Mutations in a minibinder against a Curtobacterium PRC-barrel domain-containing protein

The target is a PRC-barrel domain-containing protein from Curtobacterium, or possibly one domain of it.

Target sequence: MQTSTAPAFRIRSTPVARSRGDLRVLDVRDDLSRVTRANGEIVGYVDRVDVAGGTAYRARRYVATERRFVELPNVWSADDAVDCLRWG

Starting binder sequence: MTIRKKMSPKEFRKLMDELEEEYLKKFPSLSSEKYFRIIKKNALKSFKIAVKLGAKEVKISYPGPDEGGIKTYTLPITPIN

Co-folded model of the target and the binder:
Amino acid sequence: MQTSTAPAFRIRSTPVARSRGDLRVLDVRDDLSRVTRANGEIVGYVDRVDVAGGTAYRARRYVATERRFVELPNVWSADDAVDCLRWG
Amino acid sequence: MTIRKKMSPKEFRKLMDELEEEYLKKFPSLSSEKYFRIIKKNALKSFKIAVKLGAKEVKISYPGPDEGGIKTYTLPITPIN
């Protein structure tokens, strides 16, 4: 009989996706998230970076016309990094 | 030889306020206000951490006026007693 109950831990059972305001945040690795608009347009990425003083988060905005990333200032929370992509 | 003023926490906060004003003159919008509020909050935290760790300088960055550009300031830090 196939159980209908997913593993209680959910560590690897589903892709981790969430919303931050009007942005979607998908955790593609433990240290890397992709940020998109509601329509699927890629806005950028956020990664975790170990620095002196703790763990920082670095947002990188995708500039489609140049097919490259622009680094934004490090911040001290992932949500602040996503917000920098939203408002910057 | 370049003489550079070392910065206290109060002077750093004042500089960030001045940079915010300069940025908003170039990019007036609610979006820019929210953006720089986040940048300023985090830059102040970075400064406090750097002082606590005895660092000689702190780097701050924000998007510049050109496409994809970032302005980076390397600011010497006044040692704490």
């Amino acid at each position: 009989m196939q159980t209908s109950t997913a593993p209680a831990f959910r560590i690897r059972s589903t892709p981790v996706a969430r919303s931050r305001g009007d942005l979607r945040v998908l955790d593609v690795r433990d240290d890397l998230s992709r940020v998109t608009r509601a329509n699927g347009e890629i806005v950028g990425y956020v990664d975790r970076v170990d620095v002196a003083g703790g763990t920082a988060y670095r947002a990188r905005r995708y500039v489609a016309t140049e097919r490259r990333f622009v680094e934004l200032p490090n911040v001290w929370s992932a949500d602040d990094a996503v917000d920098c992509l939203r408002w910057g | 030889m370049t003489i550079r003023k070392k910065m206290s926490p109060k002077e750093f906060r004042k500089l960030m306020d001045e940079l915010e004003e300069e940025y908003l003159k170039k990019f007036p919008s609610l979006s820019s206000e929210k953006y720089f509020r986040i940048i300023k909050k985090n830059a102040l935290k970075s400064f406090k951490i750097a002082v606590k760790l005895g660092a000689k300088e702190v780097k701050i960055s924000y998007p510049g006026p050109d496409e994809g550009g970032i302005k980076t300031y390397t600011l010497p830090i006044t040692p704490i007693n």

All structures and outcomes here were computed by a prediction model, not measured, and real binding may differ.

1. The first mutant carried Ile39→Val. Ile39, in the binder's second helix, rested against Pro73 in a target loop. The mutant complex was predicted to be about as tight as that of the baseline, the best design so far, which here was the starting binder. Val39 still reached Pro73. Valine is branched and nonpolar like isoleucine but one carbon smaller, and that carbon was apparently dispensable. The mutation was not kept.

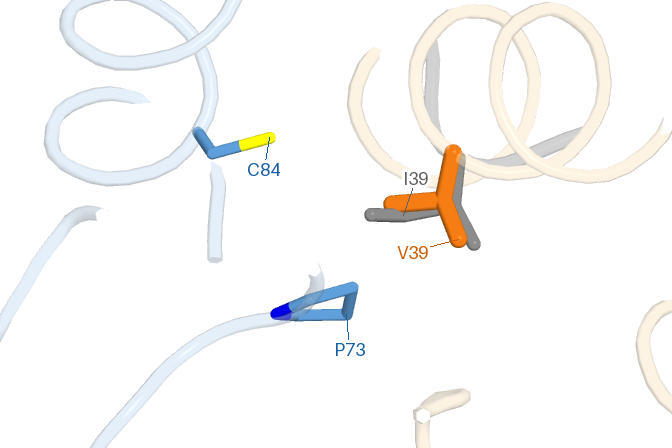
Ile39→Val near target Pro73 and Cys84, with the old side chain in gray, the new one in orange and the target's residues in blue. Only one of the repeated predictions is pictured each time, with dashes for its possible hydrogen bonds; the text goes by what most predictions agree on, which may be fewer bonds.

2. This mutant combined Lys45→Arg and Gly68→Asp. Lys45, in the second helix, lay against Trp76 of a target loop, while Gly68, in a binder loop, only grazed target Val70. In the model, the pair seemed to do nothing for binding, and neither was kept. Arg45 stayed against Trp76, and Asp68 had no lasting contact with the target. Both lysine and arginine can lay a long, positively charged side chain along an aromatic ring. The mutations may each have been neutral, or their effects may have cancelled.

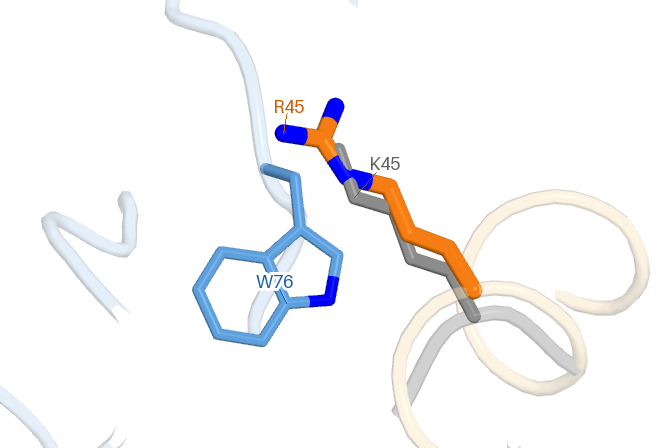
Lys45→Arg beside target Trp76.

3. Ser61→Thr altered the binder's second strand, where the serine touched target Pro73. Set against the baseline for predicted binding, the mutant came out tied. Thr61 touched the same proline. Threonine retains the hydroxyl and adds a methyl group, which apparently found nothing useful to do. Ser61 stayed.

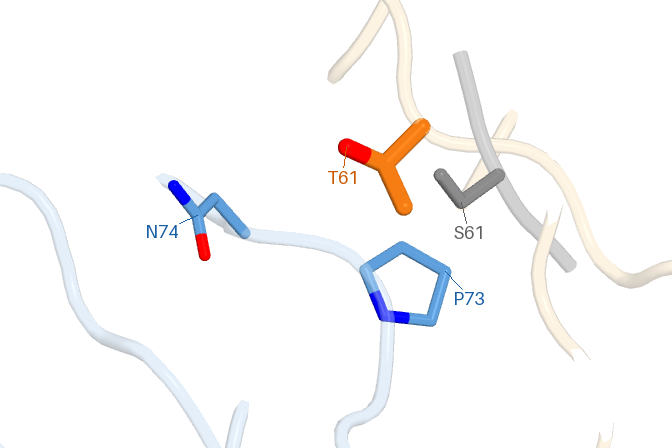
Ser61→Thr near target Pro73 and Asn74.

4. Lys41→Arg was paired with Ser61→Asn. Lys41, in the second helix, formed a salt bridge with Asp80 of the target's helix, and Ser61 lay against Pro73. Together they left the binder's predicted hold as it was, and the baseline stood. Arg41 preserved the salt bridge and Asn61 the proline contact. Either positive side chain seemed able to serve as the partner for Asp80.

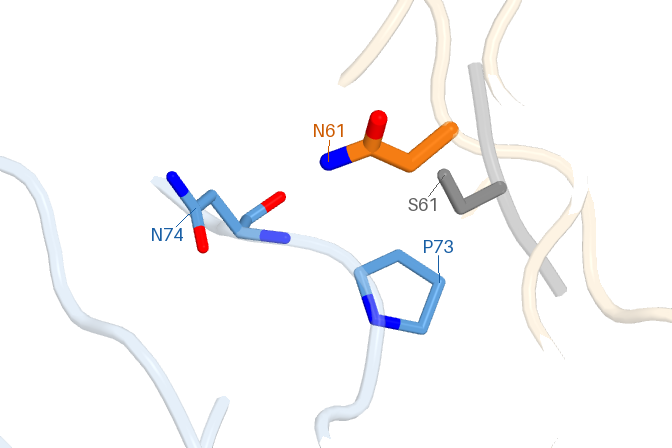
Ser61→Asn near target Pro73 and Asn74.

5. Ile49→Trp put a large aromatic group in the second helix, where the isoleucine leaned on target Trp76. Were the binder to take on this mutation, the expected result would be no change in binding. Trp49 met Trp76 as well but gained no new partner. There was evidently room for the larger side chain, yet extra nonpolar surface probably helps only when the target can cover it. Ile49 was retained.

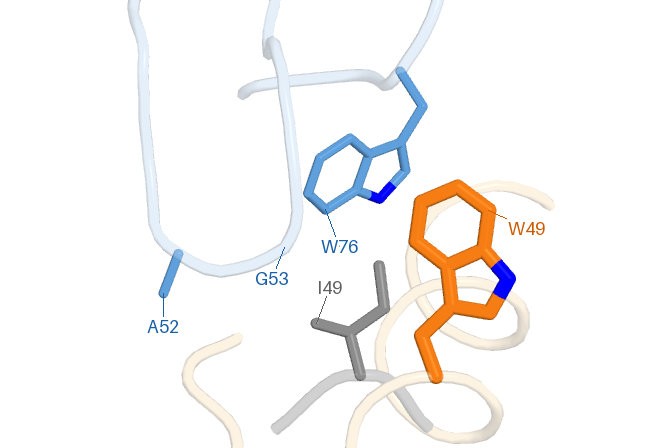
Ile49→Trp with target Ala52, Gly53 and Trp76.

6. The next mutant bore Asn42→Gln and Glu67→Lys. Asn42, in the second helix, nestled against target Val75 and Trp76, and hydrogen-bonded to the Trp76 backbone and to Asp80. Glu67, in a binder loop, had no stable target contact. The modelled complex was much looser than the baseline's, and both mutations were dropped.

Gln42 still touched Val75 and Trp76, but it now hydrogen-bonded to the backbone of target Asn74 and to Trp76 itself, giving up the original bonds. Lys67 made no stable contact, and binder Ser31 lost its hydrogen bond to the backbone of target Trp87. Glutamine carries the same amide as asparagine one carbon farther out, which may have been too far for this site. The charge reversal at position 67 could also have contributed.

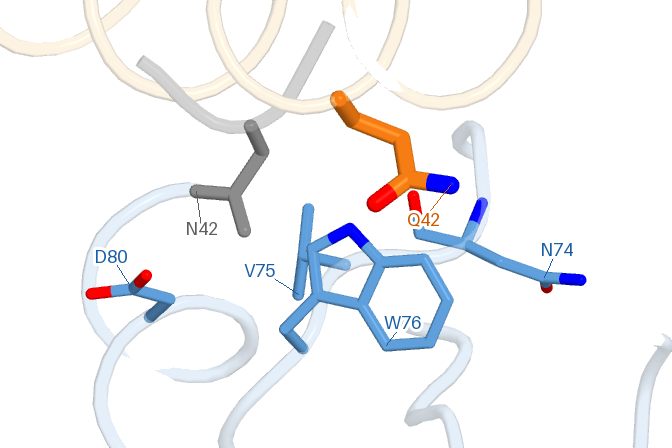
Asn42→Gln among target Asn74, Val75, Trp76 and Asp80.

7. Asn42→Leu, made alone, replaced the amide that linked the Trp76 backbone and Asp80 with a nonpolar group of similar size. The change seemed to hurt predicted binding badly, and it was discarded. The model could not place this mutant on the target with confidence, so its contacts could not be read. Leucine's side chain cannot hydrogen-bond, and covering polar groups without giving them partners is costly. Taken with the glutamine mutant, this suggested that position 42 needed both a polar group and the right reach.

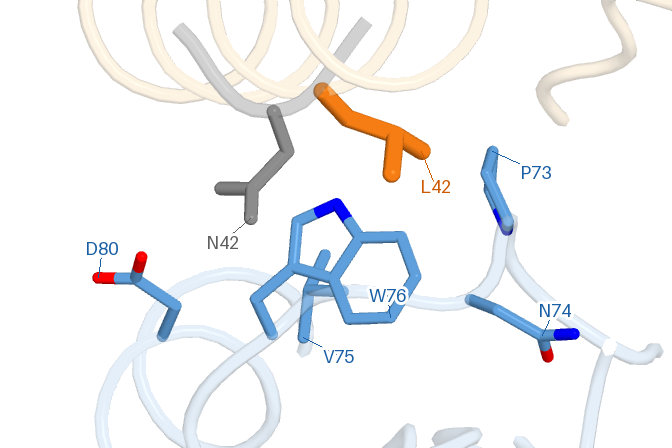
Asn42→Leu near target Val75, Trp76 and Asp80.

8. Ser61→Gly removed the side chain that touched target Pro73. In predicted binding, mutant and baseline were level, so the serine remained. Gly61 hardly reached the proline, and the bond from binder Ser31 to the Trp87 backbone disappeared. With serine, threonine, asparagine and glycine all faring alike, position 61 probably contributed little. The Ser31 bond looked expendable too.

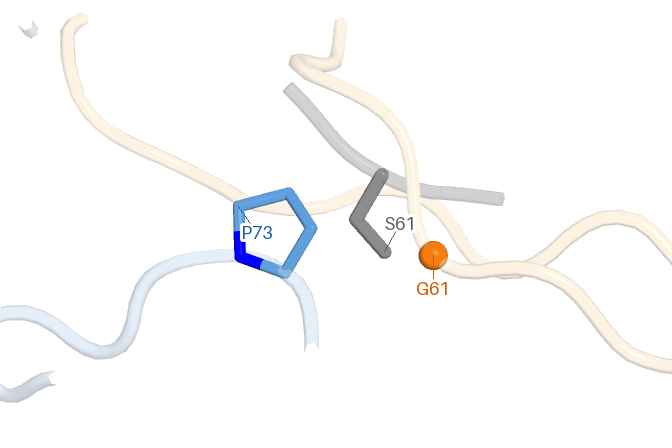
Ser61→Gly beside target Pro73.

9. Pro63→Phe was combined with Gly68→Pro. Pro63, in the second strand, had no consistent contact with the target, and Gly68 brushed target Val70. The pair left the computed grip on the target about where it was, and was not adopted. Phe63 lay against the target's Arg61, Val70 and Leu72, while Pro68 made no lasting contact. A wider interface thus brought no predicted gain. Moving a proline out of a strand and placing one in a loop changes backbone preferences, which may have offset any benefit from the ring.

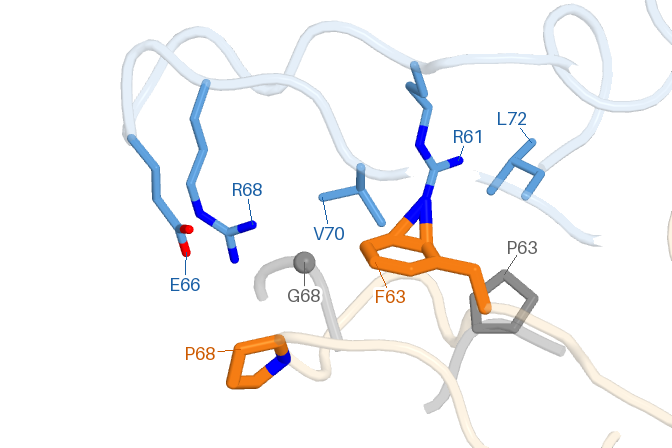
Pro63→Phe and Gly68→Pro, with target Arg61, Arg68, Val70 and Leu72.

10. Ile38→Asn changed a second-helix residue that sat against Asp80, Asp83 and Cys84 on the target's helix. The binder would be expected to suffer a large loss of binding with this mutation, and it was rejected. No reliable bound arrangement emerged for the mutant. Neighboring aspartates might seem to invite a polar partner, but the isoleucine probably fitted against their carbon atoms and the cysteine. Asparagine offers far less nonpolar surface and is also less suited to a helix.

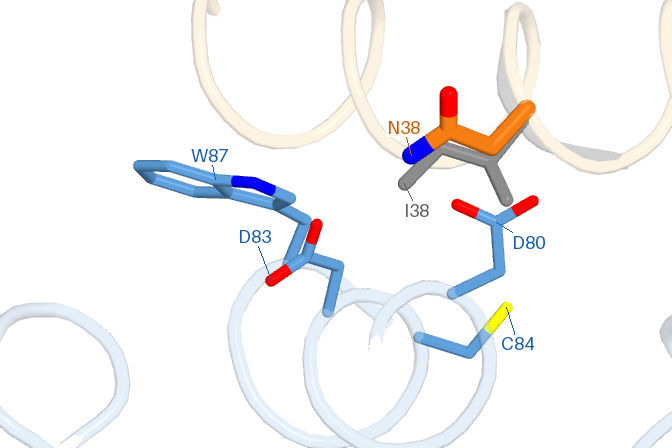
Ile38→Asn, with the mutant laid onto the baseline's pose, near target Asp80, Asp83, Cys84 and Trp87.

11. Leu44→Ile changed a residue in the second helix that had no regular contact with the target. The complex was predicted to be tighter than with the baseline, and this mutant became the new baseline. Ile44 made no regular target contact either, so its contacts did not explain the gain. One possibility is that the different branching adjusted how the binding helix sat against the rest of the binder.

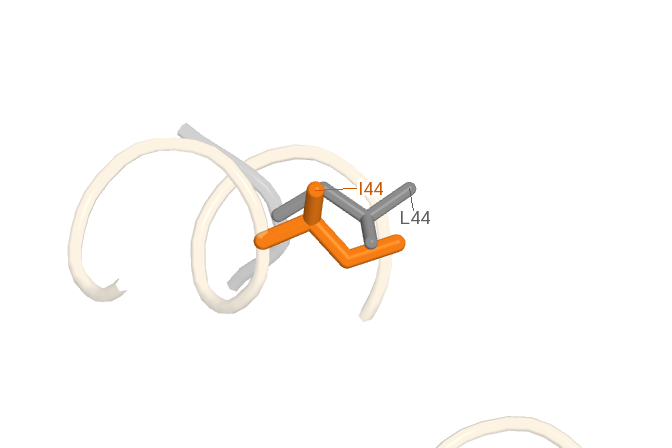
Leu44→Ile, with no target residue close enough to be drawn.

12. Ser31→Ala and Lys45→Arg were made together on the Ile44 baseline. Ser31, in the second helix, had hydrogen-bonded to the backbone of target Trp87, and Lys45 lay along Trp76. The pair seemed to help predicted binding, and both were carried into the new baseline.

Ala31 gave up the hydrogen bond and only skimmed Trp87, while Arg45 remained against Trp76. Alanine favors helices, and arginine's flat, charged end can stack on a tryptophan ring, so either could have helped. Neither was tested alone, and Lys45→Arg had brought no gain earlier alongside Gly68→Asp, so the credit could not be assigned.

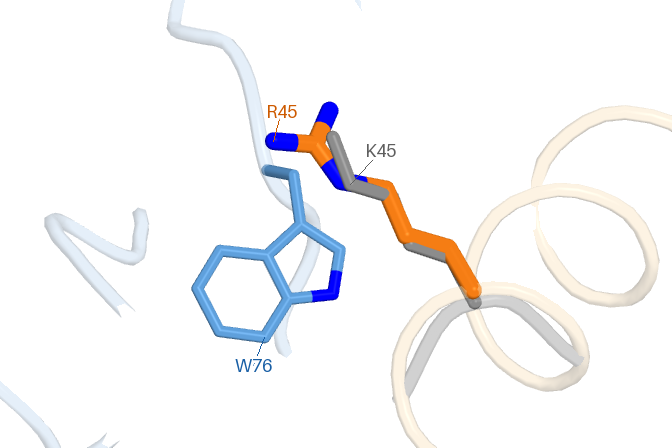
Lys45→Arg next to target Trp76.

13. Arg45→Trp exchanged the charged side chain on target Trp76 for an aromatic one. In the computed comparison of binding, the advantage went to the baseline, which kept Arg45. Trp45 still touched Trp76, so contact alone was not enough. The likely difference was the loss of a flexible, positive group that could be attracted to the ring's electron-rich face.

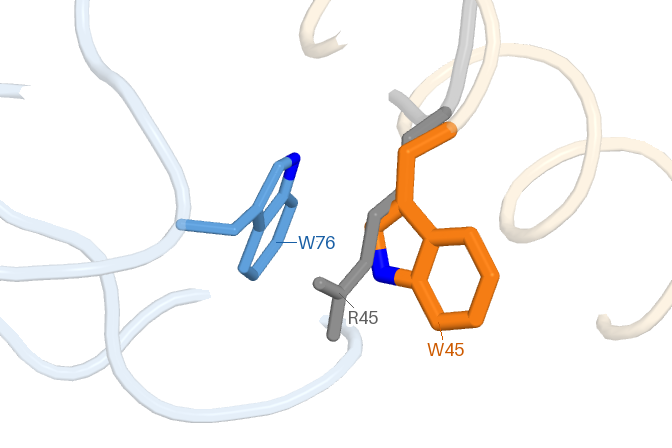
Arg45→Trp beside target Trp76.

14. Lys34→Phe and Tyr35→Met altered adjacent residues in the second helix. Lys34 lay against target Trp87, and Tyr35 spanned Cys84, Trp87 and Gly88 at the end of the target chain. The pair left the predicted hold far looser, and neither was kept.

Phe34 and Met35 both touched Trp87, but position 35 no longer reached Cys84 or Gly88. A salt bridge that the baseline had by now formed, from binder Glu67 to target Arg68, was also lost. The slender methionine probably could not cover the surface that the ring had, although this mutant did not separate the effects of its mutations.

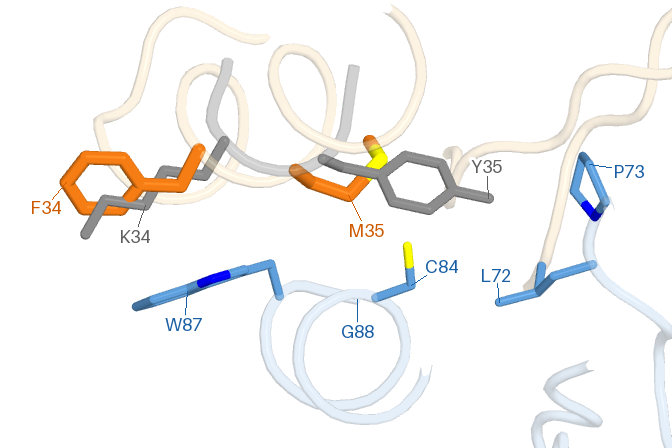
Tyr35→Met and Lys34→Phe, with target Cys84, Trp87 and Gly88.

15. Tyr35→Gln, on its own, replaced the ring over Cys84, Trp87 and Gly88 with a flexible amide. Were the binder to adopt it, the predicted result would be a severe loss of binding, so Tyr35 stayed. Gln35 touched Trp87 and hydrogen-bonded to the Cys84 backbone, and binder Ala31 settled against Trp87. However, the Gly88 contact and the salt bridge from Glu67 to target Arg68 were gone. A new hydrogen bond apparently could not replace broad aromatic packing.

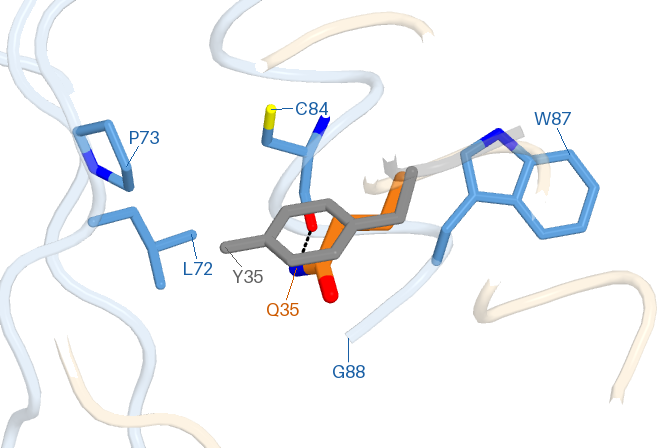
Tyr35→Gln with target Cys84, Trp87 and Gly88.

16. Tyr35→Ile put a branched, nonpolar side chain in place of the same ring on Cys84, Trp87 and Gly88. This complex was predicted to be much looser than the baseline's, and the mutation was set aside. Ile35 reached only Cys84. The Glu67 salt bridge was lost again, as were the contacts of Thr72, in the binder's third strand, with the target's Glu71 backbone and Pro73. Being nonpolar was evidently insufficient. All the replacements suggested that tyrosine's size and flat shape mattered, perhaps also in seating distant parts of the binder.

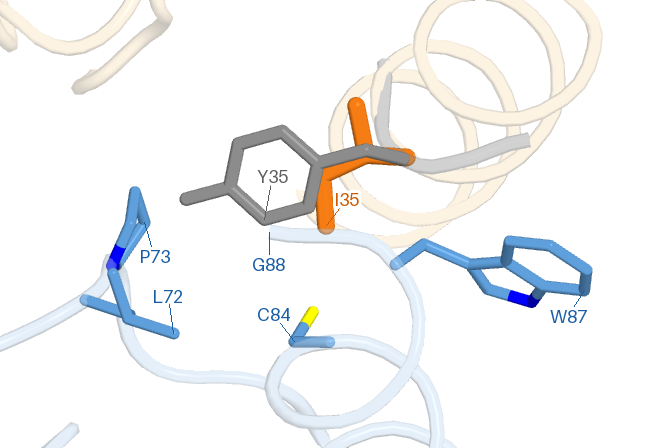
Tyr35→Ile near target Pro73, Cys84, Trp87 and Gly88.

17. Ser8→Asn was combined with Arg45→Gln. Ser8, in a binder loop, had no persistent target contact, and Arg45 rested on Trp76. The pair seemed to hurt binding in the model, and the baseline was retained.

Asn8 remained out of contact and Gln45 still touched Trp76. Binder Ile70 gained a contact with target Pro73, but the Glu67 salt bridge and the Thr72 contacts were lost. As with the tryptophan mutant, removing the positive charge at position 45 was a plausible cause, though a contribution from Asn8 could not be excluded.

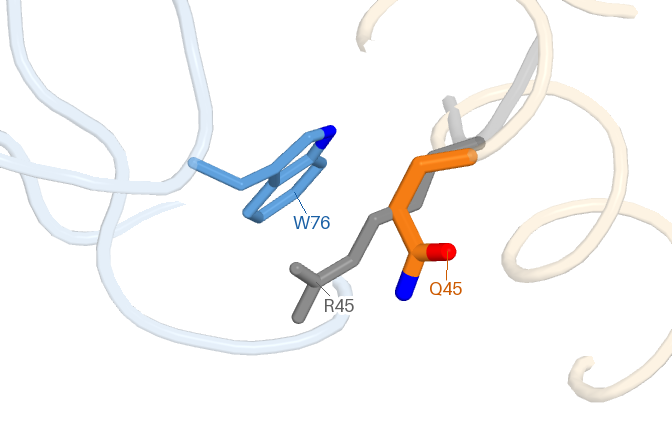
Arg45→Gln beside target Trp76.

The best design overall was mutant 12, which differed from the start by Ser31→Ala, Leu44→Ile and Lys45→Arg. It was predicted to bind far better than the starting binder, and its interface was modelled with confidence.

Final binder sequence: MTIRKKMSPKEFRKLMDELEEEYLKKFPSLASEKYFRIIKKNAIRSFKIAVKLGAKEVKISYPGPDEGGIKTYTLPITPIN

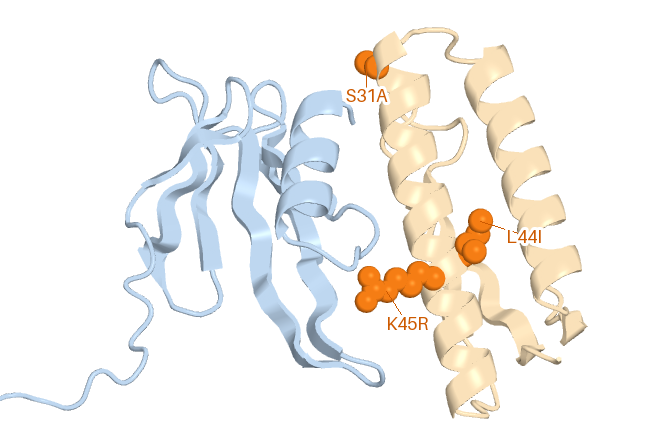
The final complex, with the target in pale blue, the binder in pale orange and the side chains that differ from the start as orange spheres.

For this target, the predictions favored a binder helix running from target Trp87 to Trp76, anchored by Tyr35, Ile38 and Asn42. They favored a broad aromatic ring at 35 over Cys84, Trp87 and Gly88, a nonpolar side chain at 38 against the target's helix, and a short amide at 42 bonding to the Trp76 backbone and Asp80. Positive side chains suited position 41, opposite Asp80, and position 45, on Trp76. The best design also had Ile44 and Ala31, whose possible benefits were not explained by target contacts.

Binder positions 39, 49 and 61 tolerated the substitutions tried, and added bulk at 49 or 63 brought no predicted gain. Supporting contacts in the final model ran from binder Lys34 to Trp87, Ser46 to Trp76, Leu53 to Ala52, Glu67 to Arg68, Ile70 to Val70, and Thr72 to Glu71 and Pro73, though none was tested by a lone mutation. The predictions argued against removing the ring at 35, making 38 polar, lengthening 42 or making it nonpolar, and giving up the charge at 45.